Side-chain recognition between an antibody Fv and a PIN domain protein

The target is a bacterial PIN domain-containing protein: MIGVDTNLLVRYLAQDDTTQSPLASQIIDGFTPEAPGYISQVVLVETVRVLTRSYRMSREAVASVIETLLRAREIVVDRADAGYLALATYRATKADFSDALIAHGGLLAGCTETLTFDKLAADHAGMRLVSP

The starting Fv, numbered sequentially along each chain: VH: QVQLVQSGAEVKKPGSSVKVSCKASGGTFSNYAYNWVRQAPGQGLEWMGGIDVKFNIANYAQKFQGRVTITADKSTSTAYMELSSLRSEDTAVYYCARNGDPRTALGFAMEVWGQGTTVTVSS VL: QSVLTQPPSASGTPGQRVTISCSGSSSNFGRLSINWYQQLPGTAPKLLIYDNNKRHSGVPDRFSGSKSGTSASLAISGLQSEDEADYYCAAPLDFIVNFVFGGGIKLTVL

Here is the predicted structure of the unmutated complex.
């Protein structure tokens, strides 16, 4: 099992570098269910942020990328259970994916709630807003 | 050998829509990107948009944003382009083109082309 | 917008070497992967050159591509009458499935 760093995954998804993107495609398309690639939660969150902020991808397109990674038999996504829950929230609300992943990951770990100062995270990601 | 076979010629009235199909045979449909390129009579080639089938991500040239929809059906290995609110200046030949293998530099080129579909918009 | 610009026409005689140009108005031109397409009258375009200078399978070696500074060139040596066609430069832009064509150049073989 071989880990995938954010920059390699971004070259694969964005196909924006005529040298590195073909290499990324060779590596990632070479994974199998018997010898899979691994995506950590840090890499997943960083990738979504890069695609959203730097590449200005729509929420619908980003959701499609996340779902494809989660469903791929040749890829192991860390805490995929939290990933699927976060994806559902991301599609249903205006939540950032990272906020949804934080909230769902907390619930799966046994947290009763997740606290935030961010009004959007409270309104959309199922966190509780802390007020003075 | 991959081949792209497009749907037949169409005659349309202004204000209507047209949907052109592009069926791929040979190779794996979902691993490739597909493009739509048009050419009005006596004019050059104009990229309209395309789709990354694996991730179901479509992208459009700004000129066509809001009028064009590009989709893919993995079960039939067919890409589609729909152009709405047709005008006489949309009279053109419409080509589909598949990029090469994304594992190589050919992934950045339109390697395989369909035969073209003539769309005529007239009263 | 003016990513790729081509002269409208060029001409040559059989046996000569002809160079067809494509220039960029973008400071990013040096990073572009320039493709060249040939379109014979009444036919679909055909890929000749990809990644600036690589010939596609089955393309004769008298076709060659190069790129320098803000300009790219398609050279045709040993010009033949069947080379009379429209030639387009094109490049992928910096994101998922996004291309631009030059205006095209009509090559006449005299």
């Amino acid at each position: 099992m071989i880990g995938v760093d954010t920059n390699l995954l971004v070259r694969y998804l964005a196909q924006d570098d005529t040298t590195q993107s073909p290499l990324a495609s060779q590596i990632i398309d070479g994974f199998t269910p018997e010898a899979p690639g691994y995506i950590s939660q840090v890499v997943l969150v960083e990738t979504v942020r890069v695609l959203t902020r730097s590449y200005r991808m729509s929420r619908e397109a980003v959701a499609s990328v996340i779902e494809t990674l989660l469903r791929a038999r040749e890829i192991v996504v860390d805490r995929a259970d939290a990933g699927y829950l976060a994806l559902a929230t991301y599609r249903a609300t205006k939540a950032d994916f990272s906020d949804a992943l934080i909230a769902h990951g907390g619930l799966l770990a046994g947290c009763t709630e997740t606290l935030t100062f961010d009004k959007l995270a409270a309104d959309h990601a199922g966190m509780r807003l802390v007020s003075p | 050998q991959v081949q792209l076979v497009q749907s037949g010629a169409e005659v349309k009235k202004p204000g209507s829509s047209v949907k052109v199909s592009c069926k791929a045979s040979g190779g794996t449909f979902s691993n490739y990107a597909y493009n739509w390129v048009r050419q009005a009579p006596g004019q050059g080639l104009e990229w309209m948009g395309g789709i990354d089938v694996k991730f179901n991500i479509a992208n459009y040239a700004q000129k066509f944003q809001g009028r064009v929809t590009i989709t893919a059906d993995k079960s039939t290995s067919t890409a589609y382009m729909e152009l709405s609110s047709l005008r006489s200046e949309d009279t053109a030949v419409y080509y589909c083109a598949r990029n090469g293998d994304p594992r190589t530099a050919l992934g950045f080129a339109m390697e395989v082309w369909g035969q073209g579909t003539t769309v005529t918009v007239s009263s | 917008q003016s990513v790729l610009t081509q002269p409208p026409s060029a001409s040559g005689t059989p046996g000569q070497r002809v160079t067809i140009s494509c220039s960029g108005s973008s400071s990013n031109f040096g990073r572009l992967s320039i493709n060249w397409y040939q379109q014979l009258p009444g036919t679909a375009p055909k890929l000749l050159i990809y990644d600036n200078n690589k010939r596609h399978s089955g393309v004769p070696d008298r076709f060659s591509g190069s790129k320098s500074g803000t300009s790219a060139s398609l050279a045709i040596s040993g010009l033949q009458s069947e080379d009379e066609a429209d030639y387009y430069c094109a490049a992928p832009l910096d994101f998922i499935v996004n291309f631009v064509f030059g205006g095209g150049i009509k090559l006449t073989v005299l």

All structures and binding outcomes described here are computed predictions, and none has been measured.

Mutant 1. Heavy F55Y/A105L changes two loops. In CDR-H2, Phe55 rests against target Tyr12, Leu13, Val65 and Thr68 and makes a backbone hydrogen bond to Ser64, while Ala105 in CDR-H3 only grazes target Pro22. The mutant is predicted to bind the target far worse. No reliable bound arrangement emerges. A hydroxyl may be costly in this largely nonpolar patch, but the bulkier leucine could also be responsible.

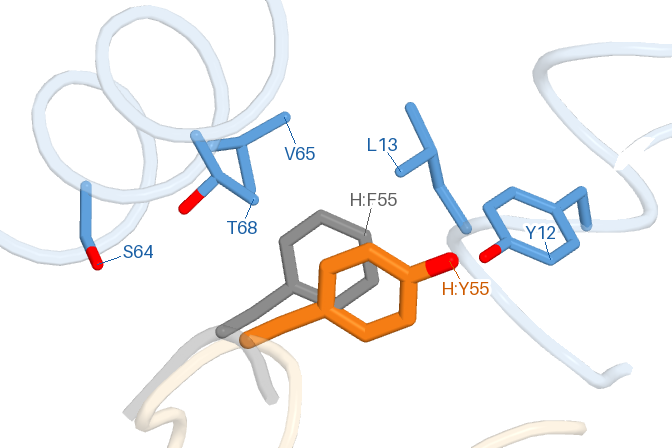
Heavy F55Y overlaid on the parent pose, with the old side chain gray, the new one orange, and target Tyr12, Leu13, Ser64, Val65 and Thr68 blue. Throughout, dashed lines are the polar contacts of just the one model drawn; the text counts only contacts that most of the models share.

Mutant 2. The binder is altered by heavy F108Y, where the CDR-H3 phenylalanine lies across target Gln15, Asp17, Thr18, Ser21 and Pro22. Its modelled grip is thereby loosened. Tyrosine keeps only target Gln15, Thr18 and Pro22, suggesting that the extra hydroxyl disturbs the seating of the ring despite its mostly polar neighbours.

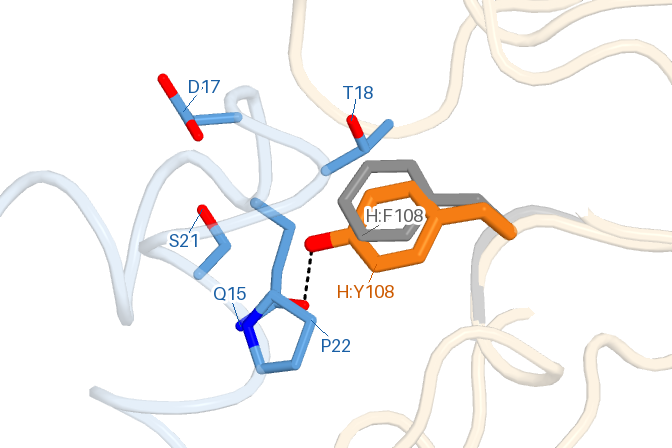
Heavy F108Y beside target Gln15, Asp17, Thr18, Ser21 and Pro22.

Mutant 3. Heavy K54Q replaces a CDR-H2 lysine that hydrogen-bonds to target Tyr12 and forms a salt bridge with target Asp29. The mutant shows greatly reduced predicted binding, and the Fv cannot be placed with confidence. Glutamine can donate hydrogen bonds but is shorter and neutral, so the loss probably reflects reach, charge or both.

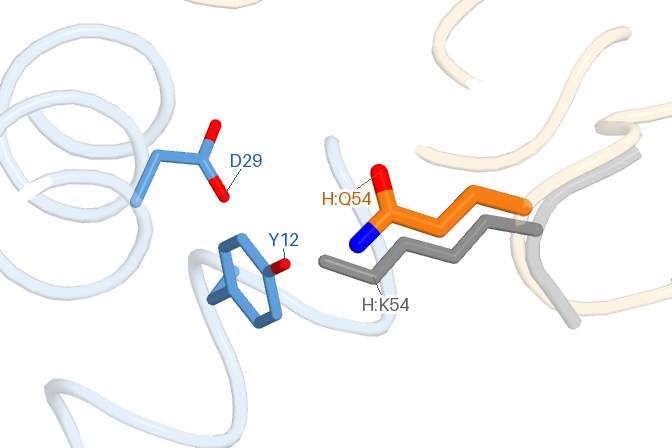
Heavy K54Q overlaid on the parent pose, with target Tyr12 and Asp29.

Mutant 4. Heavy F55Y/light S33A adds a hydroxyl to the ring facing target Tyr12, Leu13, Val65 and Thr68, and removes one from a CDR-L1 serine touching target Thr18. Next to the parent sequence, it is computed to bind far worse. Its contacts are uncertain. Neither mutation is isolated, but the recurrence of F55Y with a different partner casts suspicion on the tyrosine.

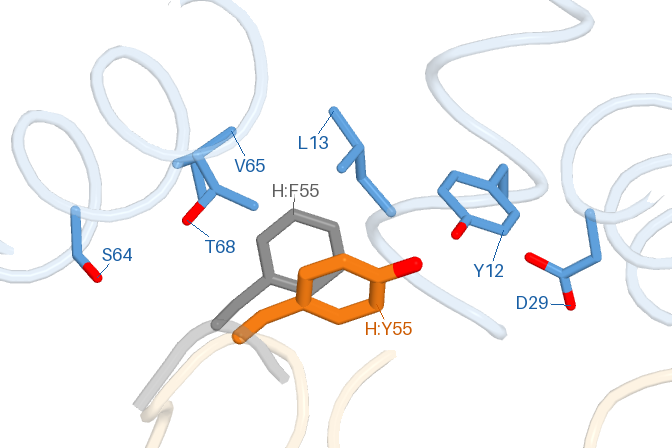
Heavy F55Y overlaid on the parent pose, with target Tyr12, Leu13, Asp29, Ser64, Val65 and Thr68.

Mutant 5. Heavy K54L/P102M exchanges the lysine bonded to target Tyr12 and Asp29 and a CDR-H3 proline whose backbone hydrogen-bonds to target Ser25. The mutant is expected to bind far worse. Modelling gives no dependable complex. Leucine can make neither of the lysine's polar interactions, which may be explanation enough and leaves the effect of methionine unknown.

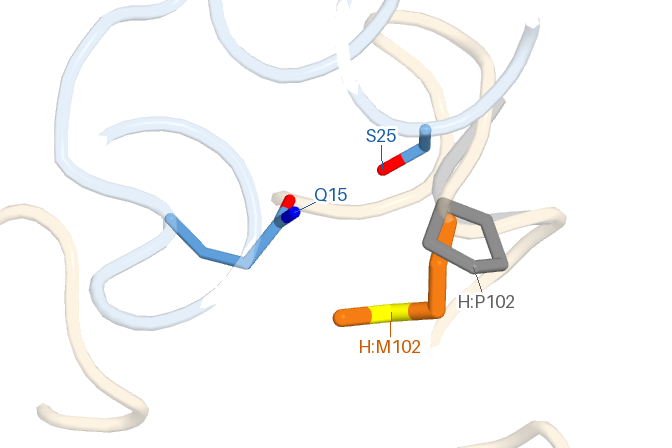
Heavy P102M overlaid on the parent pose, with target Gln15 and Ser25.

Mutant 6. Heavy K54H/R103E alters the same lysine and a CDR-H3 arginine that lies along target Ser25 and Gln26, bonding to the latter through its backbone. The predicted grip is greatly loosened, and the binding geometry is unresolved. Removing two positive charges and adding a negative one near target Asp29 is plausibly unfavourable, although the two mutations cannot be weighed separately.

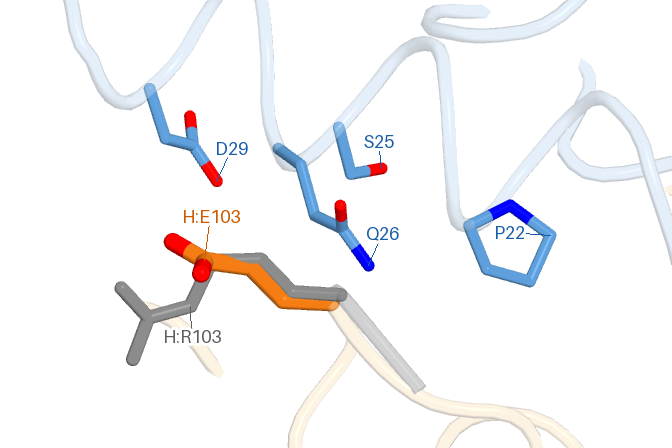
Heavy R103E overlaid on the parent pose, with target Pro22, Ser25, Gln26 and Asp29.

Mutant 7. Light F95M replaces a CDR-L3 ring that leans on target Tyr55 and Met57. The mutant shows essentially unchanged predicted binding and is not carried forward. Methionine retains only the contact with target Tyr55, so a flexible nonpolar chain seems an adequate substitute for the ring.

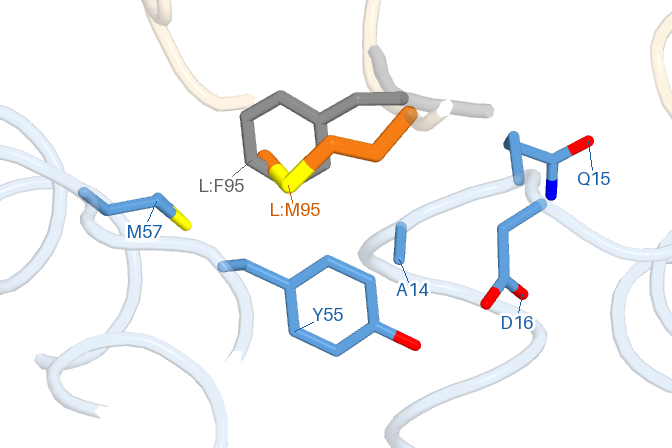
Light F95M beside target Ala14, Gln15, Asp16, Tyr55 and Met57.

Mutant 8. Heavy F55T puts threonine in place of the ring nestled among target Tyr12, Leu13, Val65 and Thr68. Compared with the parent sequence, it is predicted to bind far worse. No convincing complex is found. This single mutation isolates the position, where a small polar side chain probably cannot cover the nonpolar surface.

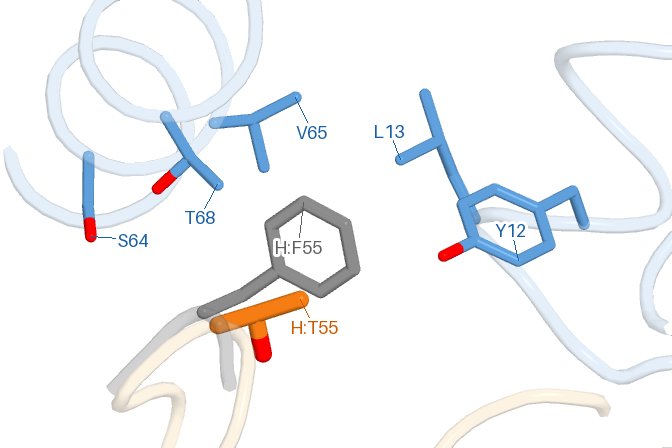
Heavy F55T overlaid on the parent pose, with target Tyr12, Leu13, Ser64, Val65 and Thr68.

Mutant 9. Heavy F108N substitutes an amide for the ring spanning target Gln15, Asp17, Thr18, Ser21 and Pro22. The mutant is computed to bind worse. Asparagine merely brushes target Gln15 and Thr18. Together with mutant 2, this suggests that close fit matters more here than hydrogen-bonding capacity.

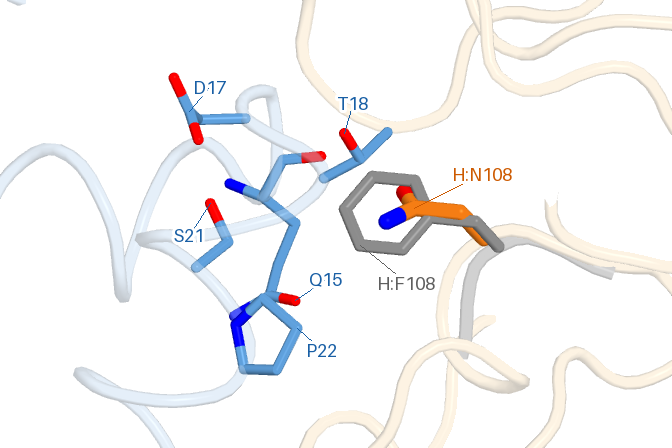
Heavy F108N beside target Gln15, Asp17, Thr18, Ser21 and Pro22.

Mutant 10. The binder is altered by light P92K, at a CDR-L3 proline with no consistent target contact. Its predicted grip is greatly tightened, and this mutant becomes the parent sequence. The lysine hydrogen-bonds to the backbone of target Gln15, and heavy Phe108 gains contact with target Asp16. The long side chain apparently brings a donor to a carbonyl that proline cannot serve. Attraction to the acidic target loop, or release of proline's backbone constraint, may also help.

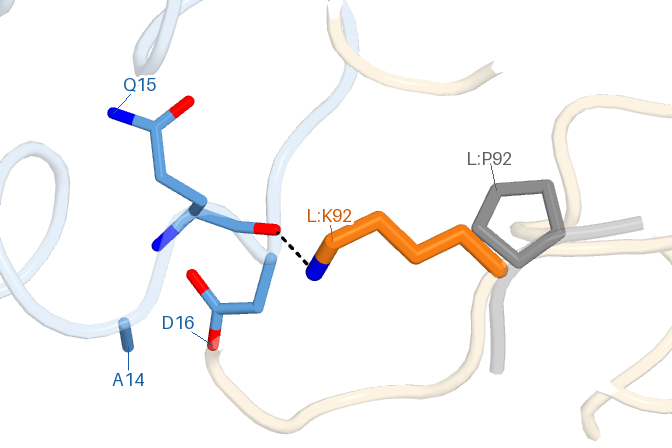
Light P92K beside target Ala14, Gln15 and Asp16.

Mutant 11. Heavy K54L, this time alone, replaces the lysine that engages target Tyr12 and Asp29. The mutant shows sharply reduced binding in the prediction, with no trustworthy placement on the target. Leucine thus fares like glutamine even with light Lys92 present, which points to a need for the long, charged side chain.

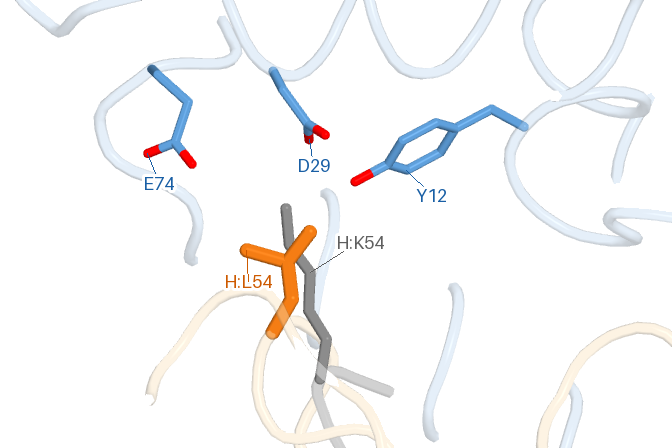
Heavy K54L with target Tyr12, Asp29 and Glu74.

Mutant 12. Heavy I57T/P102T changes a CDR-H2 isoleucine, which in this parent touches target Ala61 and Val65, and the proline whose backbone bonds to target Ser25. Next to the parent sequence, the mutant is predicted to bind better, and both mutations are carried forward. Heavy Thr57 meets target Met57 and Ala61. Heavy Thr102 keeps the backbone bond, adds a side-chain hydrogen bond to target Ser25 and contacts target Gln15. Elsewhere, light Ile96 reaches target Met57 but gives up its backbone bond to target Ala14, and heavy Lys54 loses its salt bridge. The added hydrogen bond is a plausible source of the gain, but neither threonine is tested alone.

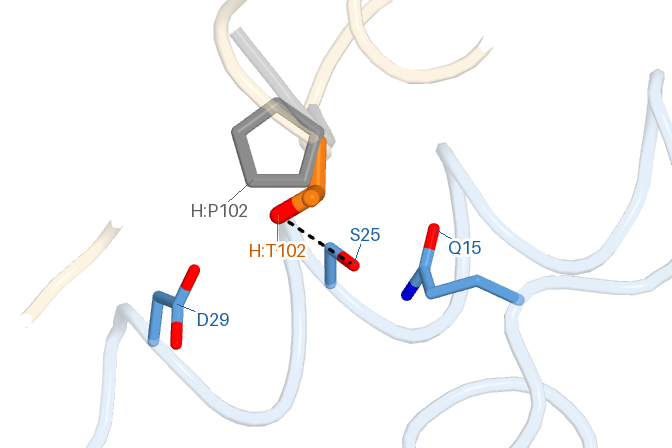
Heavy P102T beside target Gln15, Ser25 and Asp29.

Mutant 13. Light D51N/F95L changes a CDR-L2 aspartate without a regular target partner and the ring resting on target Tyr55. The mutant is expected to bind about as well, and the parent sequence stays. Light Asn51 skims target Thr18, light Leu95 only grazes target Ala14 and Tyr55, and heavy Lys54 regains its salt bridge to target Asp29. Either both positions contribute little, or small effects cancel.

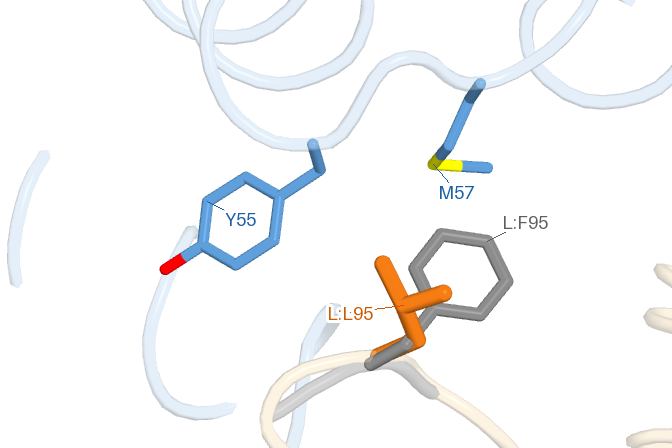
Light F95L beside target Tyr55 and Met57.

Mutant 14. Heavy F55I alters the binder at the ring contacting target Tyr12, Leu13, Val65 and Thr68. The computed grip becomes far looser. Of those four partners isoleucine keeps only Val65, along with the backbone bond to target Ser64. Heavy Lys54 now presses against target Tyr12 and pairs with Asp29, and the heavy Asn56 backbone bonds to target Ser64, but these gains do not compensate. Hydrophobicity alone seems insufficient without the breadth of a ring.

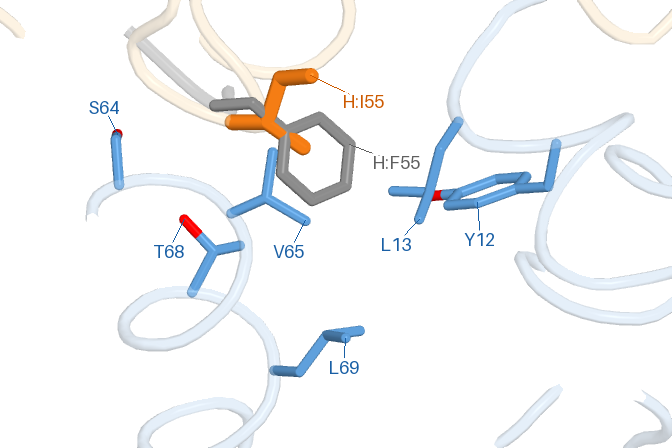
Heavy F55I beside target Tyr12, Leu13, Ser64, Val65, Thr68 and Leu69.

Mutant 15. Heavy F55Q/light S33Q substitutes glutamine for that same ring and for a serine now in marginal contact with target Thr18. The mutant shows greatly reduced predicted binding. Its structure is too uncertain to assign contacts. A polar amide in the nonpolar patch is the likelier cause, although the light-chain mutation may contribute.

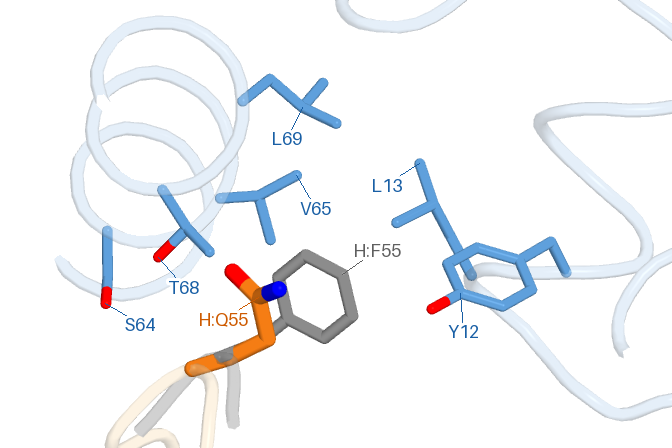
Heavy F55Q overlaid on the parent pose, with target Tyr12, Leu13, Ser64, Val65, Thr68 and Leu69.

Mutant 16. Heavy T102R/light I96S replaces the threonine engaging target Gln15 and Ser25 and a CDR-L3 isoleucine touching target Met57. Beside the parent sequence, it is modelled to bind about equally well, and it is not adopted. Arginine contacts both of the threonine's partners and keeps the backbone bond, though not the side-chain bond. Light Ser96 bonds backbone to backbone with target Ala14, and heavy Lys54 pairs with target Asp29, perhaps balancing the losses.

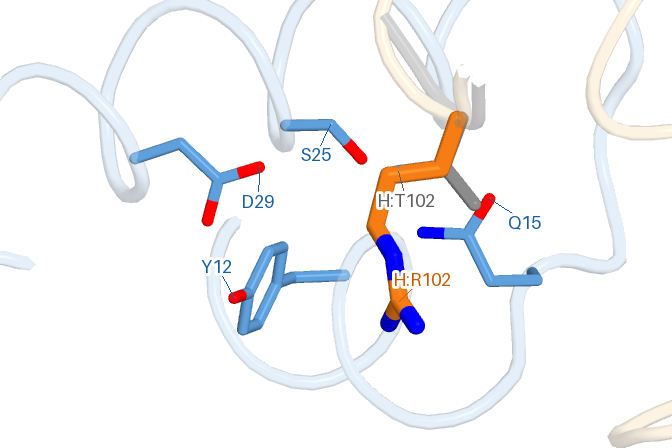
Heavy T102R beside target Tyr12, Gln15, Ser25 and Asp29.

Mutant 17. Heavy N56D places a negative charge at a CDR-H2 position that only brushes target Ser64. The mutant is predicted to bind about as well, and the parent sequence is retained. Aspartate makes the same glancing contact, while heavy Lys54 gains a salt bridge with target Glu74. The position is probably too peripheral for this change to matter much.

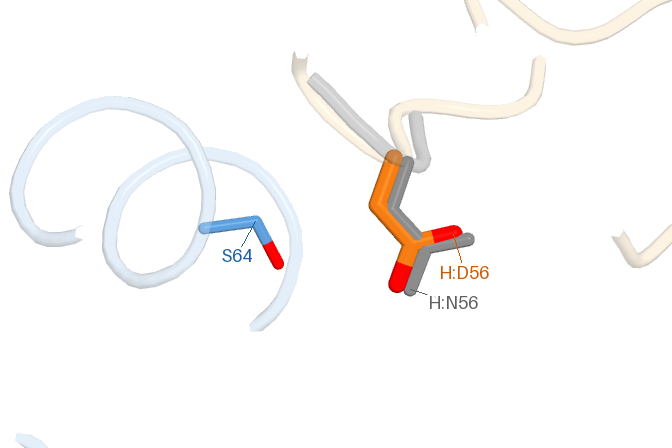
Heavy N56D beside target Ser64.

The best design of the series carries heavy I57T/P102T and light P92K. It has a confidently modelled interface and is predicted to bind far better than the starting Fv.

Its sequence is: VH: QVQLVQSGAEVKKPGSSVKVSCKASGGTFSNYAYNWVRQAPGQGLEWMGGIDVKFNTANYAQKFQGRVTITADKSTSTAYMELSSLRSEDTAVYYCARNGDTRTALGFAMEVWGQGTTVTVSS VL: QSVLTQPPSASGTPGQRVTISCSGSSSNFGRLSINWYQQLPGTAPKLLIYDNNKRHSGVPDRFSGSKSGTSASLAISGLQSEDEADYYCAAKLDFIVNFVFGGGIKLTVL

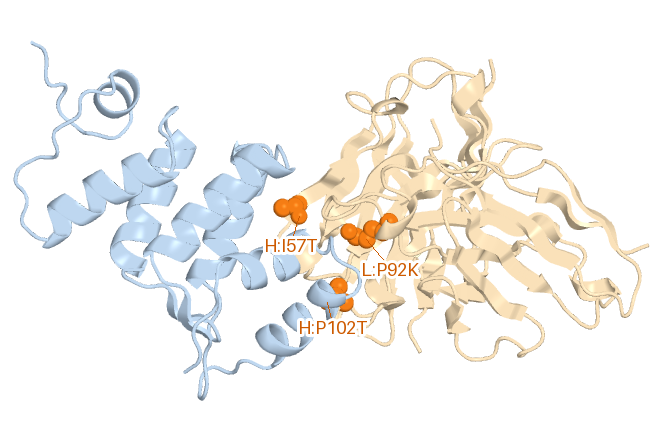
The final complex, with the target pale blue, the binder pale orange, and the side chains of heavy I57T/P102T and light P92K as orange spheres.

Against this target, the predictions favour two phenylalanines and two lysines. Heavy Phe55 covers the helical patch of target Tyr12, Leu13, Val65 and Thr68, and heavy Phe108 spreads from the target's Gln15–Thr18 loop to Ser21 and Pro22. Light Lys92 donates a hydrogen bond to that loop's backbone. Heavy Lys54 bonds to target Tyr12, and its length and charge appear to matter although no particular salt bridge is required.

In support, the predictions favour threonines at heavy 57 and 102, taken as a pair, and keep the backbones of heavy 102 and Arg103 bonded to target Ser25 and Gln26. There is more freedom at light 95, which accepts other nonpolar side chains, and at heavy 56, which accepts aspartate. Light Asn51, light Ser96 and heavy Arg102 are tolerated in the combinations tried.

The changes to avoid, by these predictions, are smaller or more polar residues at heavy 55 and 108, including the seemingly conservative tyrosine, and neutral residues at heavy 54. An acid at heavy 103 is suspect, though untested alone.